A glutamate on a beta strand, surrounded by mostly nonpolar residues, marks this site on the epsilon subunit of ATP synthase F1 from Pseudomonadota. The binder is a nanobody, numbered sequentially along its chain. All structures and outcomes here are computed predictions, untested by experiment.

Target: MKFTLLTPAQQLAETEATYVTVAGEAGDFGVLPGHMPLVSTLRPGGTVSVTDKDGKTETFTVSAGVAEVSPTSVVILAETATRA

Starting binder: QVQLQESGGGLVQAGGSLRLSCAVSGSSSRIYRIDWYRQAPGKQRELVASLHVFDITLYADSVKGRFTITRDNAKNTVYLQMNSLKPEDTAVYYCHARSRRSSSPGGAEEYWGQGTQVTVSS

This is the structural model for those sequences.
């Protein structure tokens, strides 16, 4: 599944992911390929992690924003984000 | 509920410019993404440009550098400025919005306008 992390300043990440974790305001959740469509607000100061097809994991600290999930993609939209 | 009304389409010579407008009305506070799509005769509808929360913009490769998506919050209107138009840009252009539901997480709600025709003559 395609993972994309966007801020107004730049695209911070784009990769083929096997697993993504998201700090949603209602609670943390994980995303595997084929996940049902959903939209969640991000918990400000929370963590988003992405594991690629090689098993490598990147972690980001994010502001307020939105996670958009489909069976084939995860798009994180945040006002700010930094690599942890 | 969200309603989208496009305007600004028409006939223009190649190399010319048009600005499309998408007036947004109704309960728009949960919209996190507004897009322009286009559909040429015999082709599938394709994404042209997106304006996301925080003014994050994305463009299809075929229009980068020529098209610009912007908004005017006072008028609750999103624009597509199309410059250096080519005959290949001829299509019906649709405004599209995705909105969060009031409880999050949840499914997105999608809304479409009626479309506006853009015709670029050679």

That glutamate, the target's Glu68, initially forms salt bridges with the binder's Arg33 and Arg98 and a hydrogen bond with its Tyr32. The binder's CDR2 loop covers the target's Leu6, Pro8 and Leu77, while CDR3 runs along target residues Val39 to Thr41. Each variant mutates the best design so far and is compared with it.

## Variant 1

Is valine in place of Ile56 worth synthesizing for tighter binding?

Prediction: No, it probably binds worse. In CDR2, isoleucine packs against the target's Leu6, Thr7, Pro8 and Leu77. Valine, one carbon shorter, misses Leu77, as does the binder's Val53 now, suggesting that this hydrophobic patch needs the extra reach.

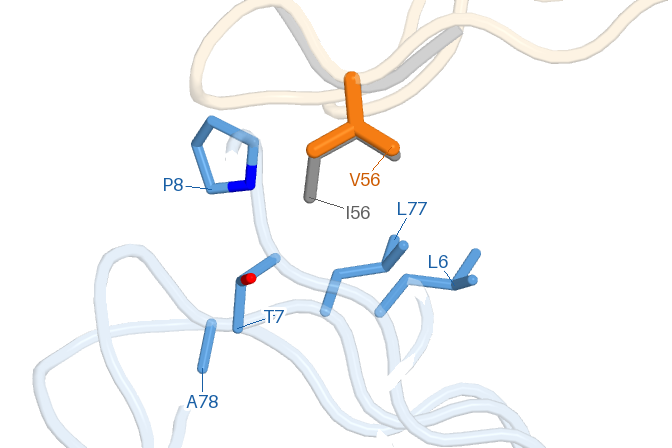
Valine in place of Ile56 near Leu6, Pro8 and Leu77, with the old side chain gray, the new one orange and target residues blue. Each close-up shows one of several predicted models, with close polar atoms joined by dashes; the text goes by what most predictions agree on, which may be fewer bonds.

## Variant 2

Does tyrosine in place of Arg33 weaken or strengthen association?

Prediction: Weakens it. This CDR1 position loses its salt bridge to the target's Glu68, and the binder docks differently. Tyrosine packs on target residues Leu6, Thr7, Pro8 and Leu77 and hydrogen-bonds to the Leu6 and Ala78 backbone, apparently without making up the loss.

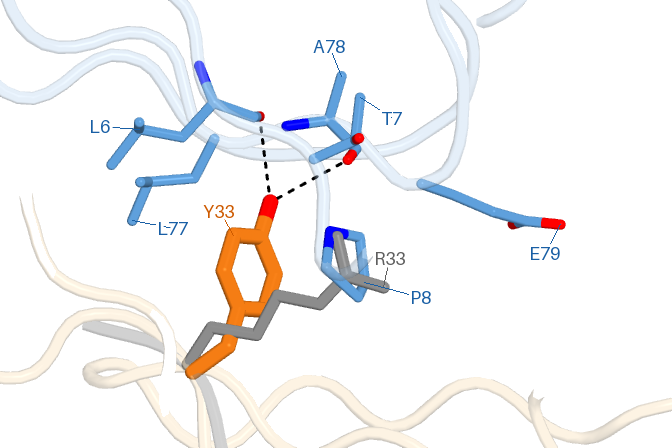
Tyrosine in place of Arg33 near Leu6 and Ala78, with the old binder overlaid on the new pose.

## Variant 3

How do isoleucine in place of Phe54 and threonine in place of Ile56 look for binding?

Prediction: Very poor; binding deteriorates sharply, and no reliable pose emerges. Phe54 normally covers the target's Pro8, Gly65, Leu77, Ala78 and Glu79. Losing its ring while making position 56 smaller and polar plausibly undermines CDR2's hydrophobic packing, though the effects cannot be separated.

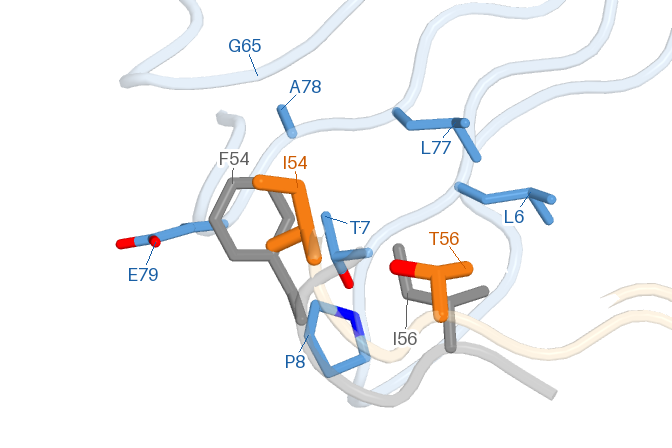
Isoleucine in place of Phe54 and threonine in place of Ile56, near Pro8 and Leu77.

## Variant 4

Is proline in place of Gly107 worth making for tighter binding?

Prediction: Yes, likely worth it. Glycine has no lasting contact, and proline only grazes the target's Pro37 and Leu38, so the benefit may come from stiffening CDR3. This mutation is carried forward.

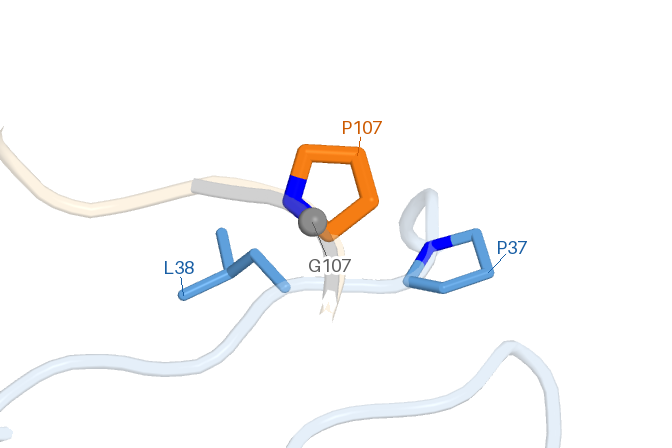
Proline in place of Gly107, near Pro37 and Leu38.

## Variant 5

Do arginine in place of Tyr32 and isoleucine in place of Gly106 weaken or strengthen association?

Prediction: They weaken it greatly, leaving the pose uncertain. Tyr32 normally packs on the target's Val39, Val66 and Glu68, while Gly106 makes a backbone-to-backbone hydrogen bond with Val39. Arginine may fit the valines poorly, or isoleucine may disturb that backbone pairing.

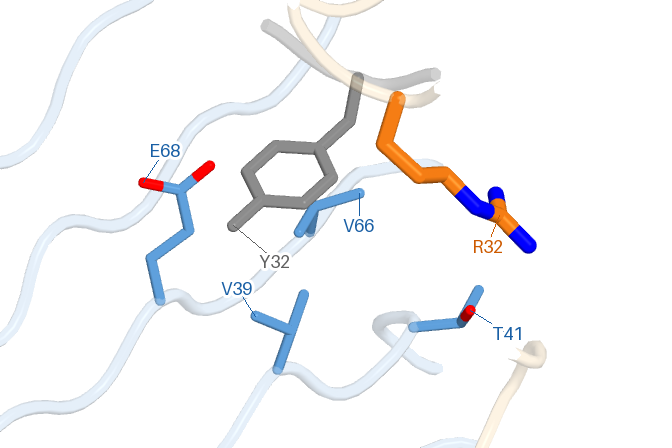
Arginine in place of Tyr32, near Val39, Val66 and Glu68.

## Variant 6

How does glutamate in place of Pro105 look for binding?

Prediction: Unremarkable, with binding about unchanged. Glutamate keeps proline's packing on the target's Ser40 and adds a hydrogen bond to it, while the binder's Arg100 trades packing for a hydrogen bond with target Thr41. New polar bonds may merely replace bonds to water. Proline stays.

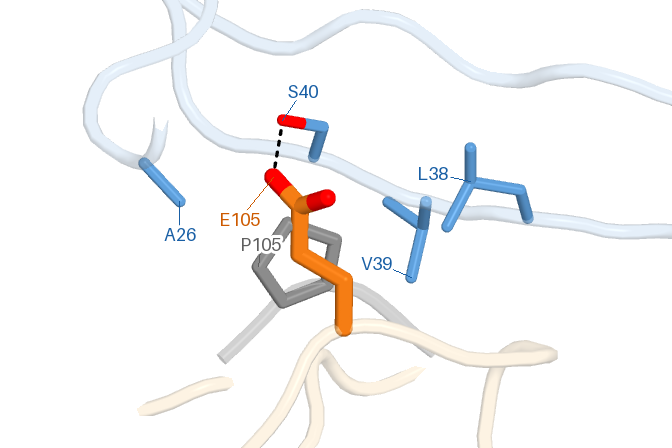
Glutamate in place of Pro105, near Ser40.

## Variant 7

Are alanine in place of Val53 and valine in place of Leu58 worth synthesizing for tighter binding?

Prediction: No, the variant probably binds worse. Position 53 loses the target's Leu77, and position 58 now only brushes its Leu6. Both CDR2 side chains shrink, so either or both could be responsible.

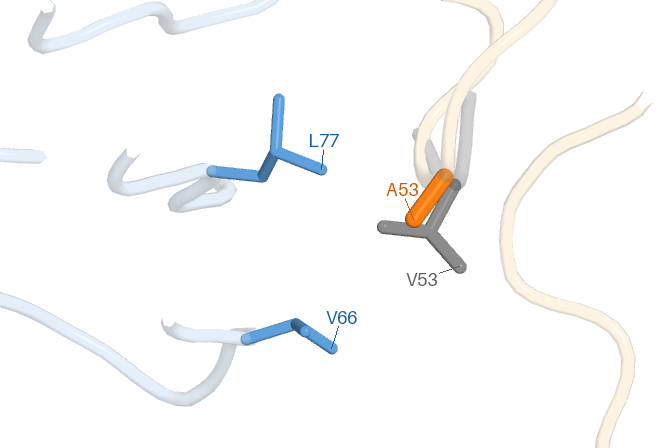
Alanine in place of Val53, near Val66 and Leu77.

## Variant 8

Do leucine in place of Tyr32 and leucine in place of Pro107 weaken or strengthen association?

Prediction: They weaken it. Leu32 retains the target's Val39 and Val66 but has no hydroxyl for Glu68, and the binder's Arg33 also loses its salt bridge. Leu107 only skims target Pro37 and lacks proline's rigidity. Either mutation could contribute.

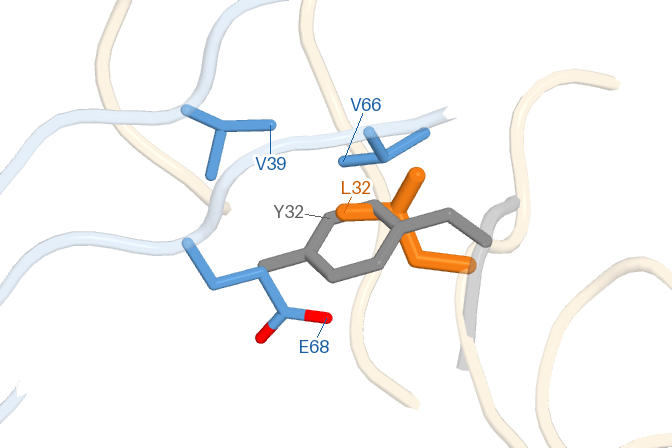
Leucine in place of Tyr32, near Val39, Val66 and Glu68.

## Variant 9

How do leucine in place of Tyr32 and glycine in place of Arg100 look for binding?

Prediction: Very poor; binding falls steeply, with no dependable pose. Besides removing tyrosine's hydroxyl, this deletes the CDR3 side chain that lies against the target's Val39 and Thr41. The drop exceeds variant 8's, hinting that Arg100 matters, though it is never mutated alone.

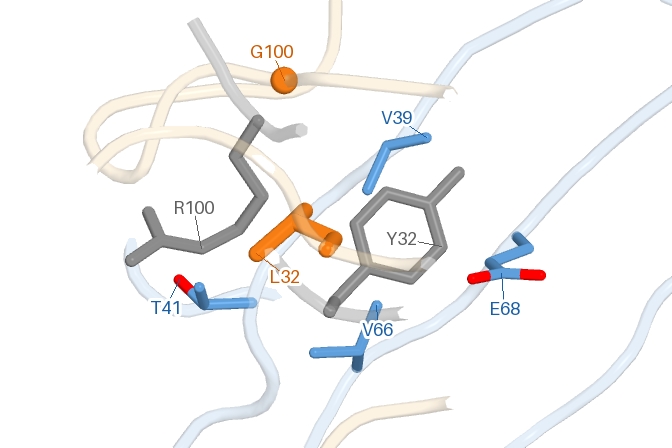
Leucine in place of Tyr32 and glycine in place of Arg100, near Val39, Thr41 and Glu68.

## Variant 10

Is tyrosine in place of His52 worth making for tighter binding?

Prediction: Yes, it likely binds better. Both CDR2 rings pack on the target's Leu77, so the contacts alone don't explain the gain, although a larger, more hydrophobic ring may suit leucine better. Tyr52 joins Pro107 in the best design so far.

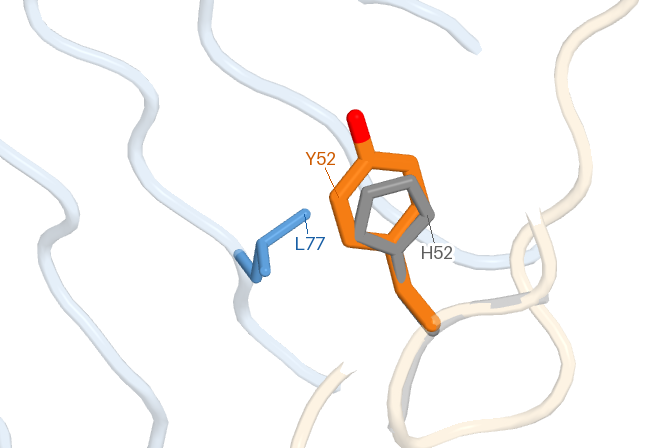
Tyrosine in place of His52, beside Leu77.

## Variant 11

Does glycine in place of Ser103 weaken or strengthen association?

Prediction: Does neither appreciably. Neither residue holds a contact with the target. The binder's Pro105 picks up target Ala26 and Leu38 without evident benefit, and serine stays.

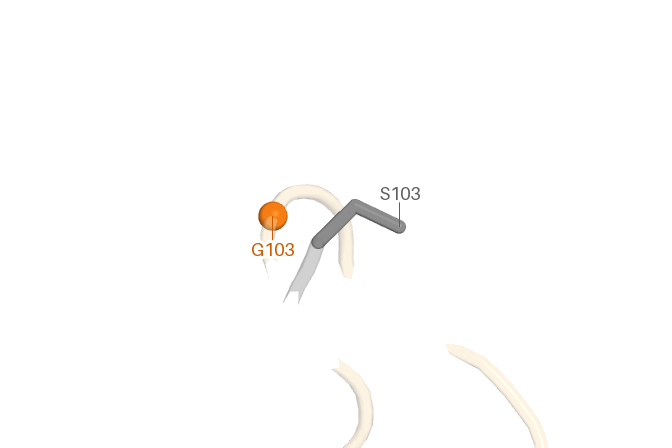
Glycine in place of Ser103, with no target residue near enough to show.

## Variant 12

How do glutamine in place of Tyr32 and lysine in place of Ser104 look for binding?

Prediction: Very poor; binding deteriorates markedly. Glutamine keeps only the target's Val66, losing Val39 and Glu68. Position 104 makes just glancing contact as serine or lysine, so losing tyrosine is the likelier, though unproven, cause.

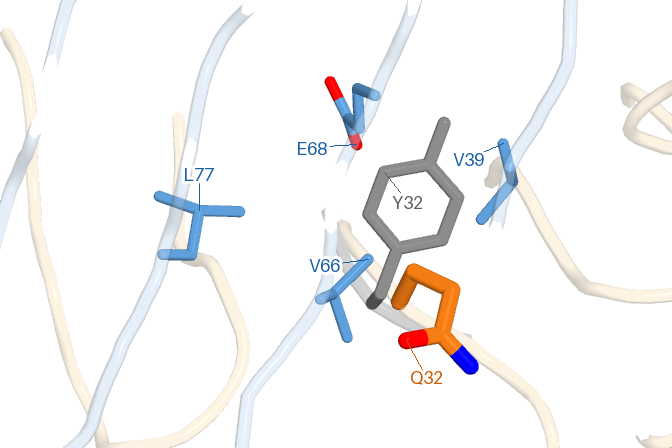
Glutamine in place of Tyr32, near Val39, Val66 and Glu68.

## Variant 13

Are histidine in place of Arg33 and tyrosine in place of Phe54 worth synthesizing for tighter binding?

Prediction: No, they probably reduce it. Histidine, shorter and mostly uncharged, scarcely reaches the target's Glu68. Tyr54 gains hydrogen bonds to the target backbone at Ala64 and Gly65 but gives up Leu77. The lost salt bridge may dominate, but neither mutation is isolated.

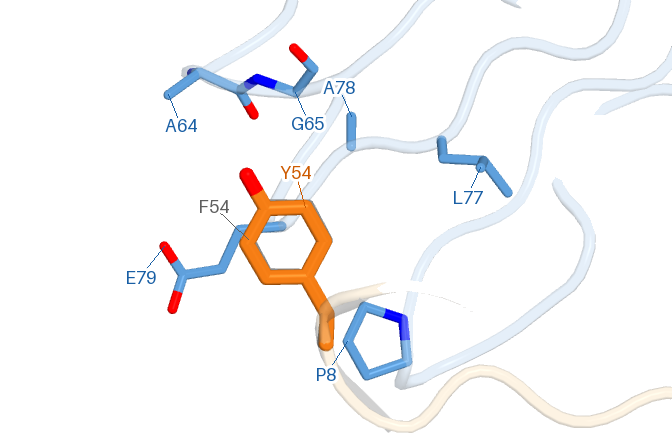
Tyrosine in place of Phe54, near Ala64, Gly65 and Leu77.

## Variant 14

With Tyr52 and Pro107 now present, does tyrosine in place of Arg33 weaken or strengthen association?

Prediction: Weakens it greatly. The salt bridge to the target's Glu68 disappears, and this time tyrosine finds no stable partner. The pose shifts and the binder's Leu58 leaves target Leu6, suggesting that Arg33 helps position the whole nanobody.

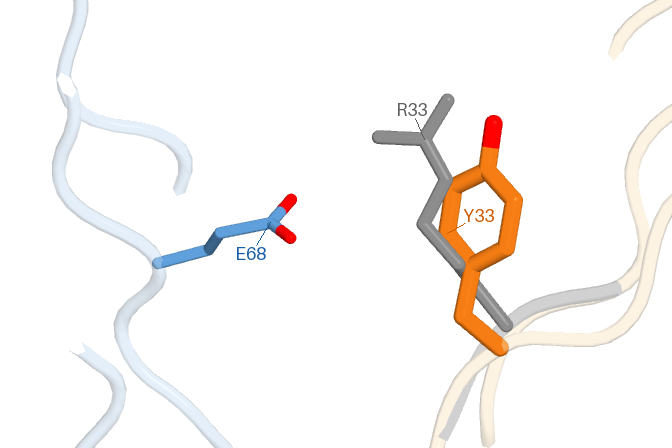
Tyrosine in place of Arg33, shown with Glu68.

## Variant 15

How do glycine in place of Ser104 and proline in place of Ala108 look for binding?

Prediction: Promising; binding improves. Proline packs on the target's Val39, which alanine only brushes, while glycine gives up serine's faint contacts. The binder's Pro105 also gains target Ala26. Better packing and a reshaped CDR3 are plausible causes, but the credit cannot be divided. Both mutations are kept.

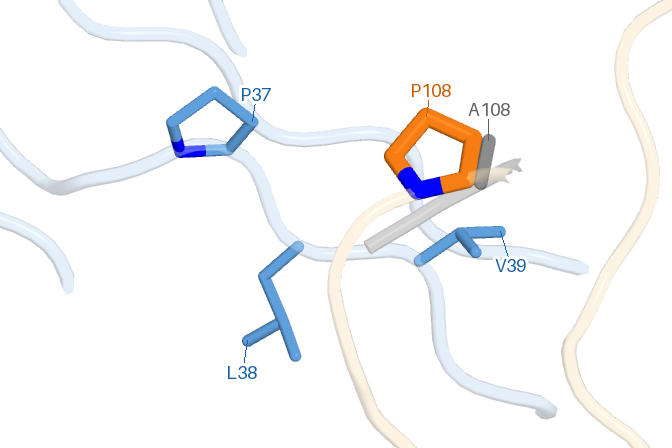
Proline in place of Ala108, near Pro37, Leu38 and Val39.

## Variant 16

Is isoleucine in place of Pro105 worth making for tighter binding?

Prediction: No, it probably binds worse. Isoleucine keeps the target's Ala26 and Ser40 and adds Phe29 and Leu38, so the contacts don't explain the decline. Since glutamate is tolerated here in an earlier design, isoleucine's branched shape may be the problem.

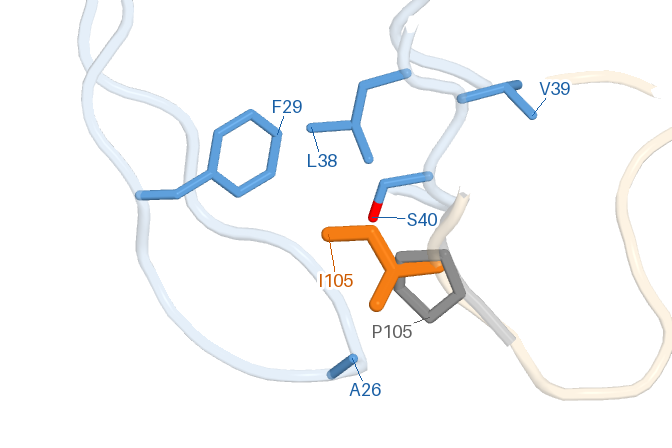
Isoleucine in place of Pro105, near Ala26, Phe29, Leu38 and Ser40.

## What the target wants

The best design overall is variant 15, which carries Tyr52, Gly104, Pro107 and Pro108. Its modelled interface is confident, and it is predicted to bind far better than the starting nanobody.

Final binder: QVQLQESGGGLVQAGGSLRLSCAVSGSSSRIYRIDWYRQAPGKQRELVASLYVFDITLYADSVKGRFTITRDNAKNTVYLQMNSLKPEDTAVYYCHARSRRSSGPGPPEEYWGQGTQVTVSS

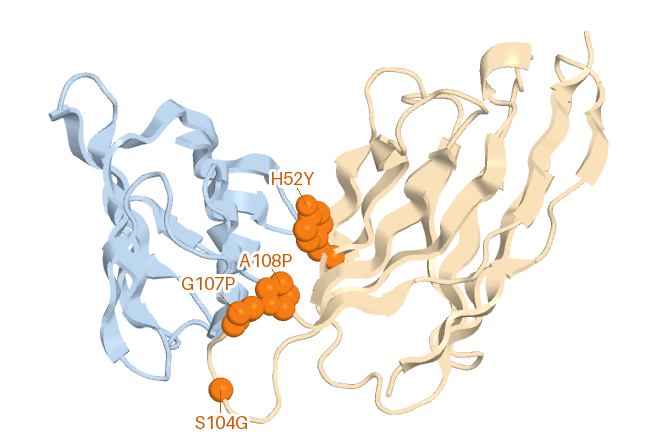
The final complex, with the target pale blue, the binder pale orange and the mutated side chains as orange spheres.

Around the target's Glu68, the predictions favor the long, positive Arg33, together with Tyr32, whose ring covers the target's valines while its hydroxyl meets the glutamate. Arg98 supplies another salt bridge but is never varied.

On the target's Leu6, Pro8 and Leu77, they favor a full hydrophobic surface from CDR2: aromatic Tyr52 and Phe54 with aliphatic Val53, Ile56 and Leu58.

Along target residues Val39 to Thr41, they favor a CDR3 that keeps the long Arg100 and the backbone hydrogen bond of Gly106, with prolines at 107 and, alongside Gly104, at 108.

They argue against giving up contacts with Glu68, shrinking the CDR2 side chains or putting isoleucine at 105. Extra contacts alone do not ensure better predicted binding.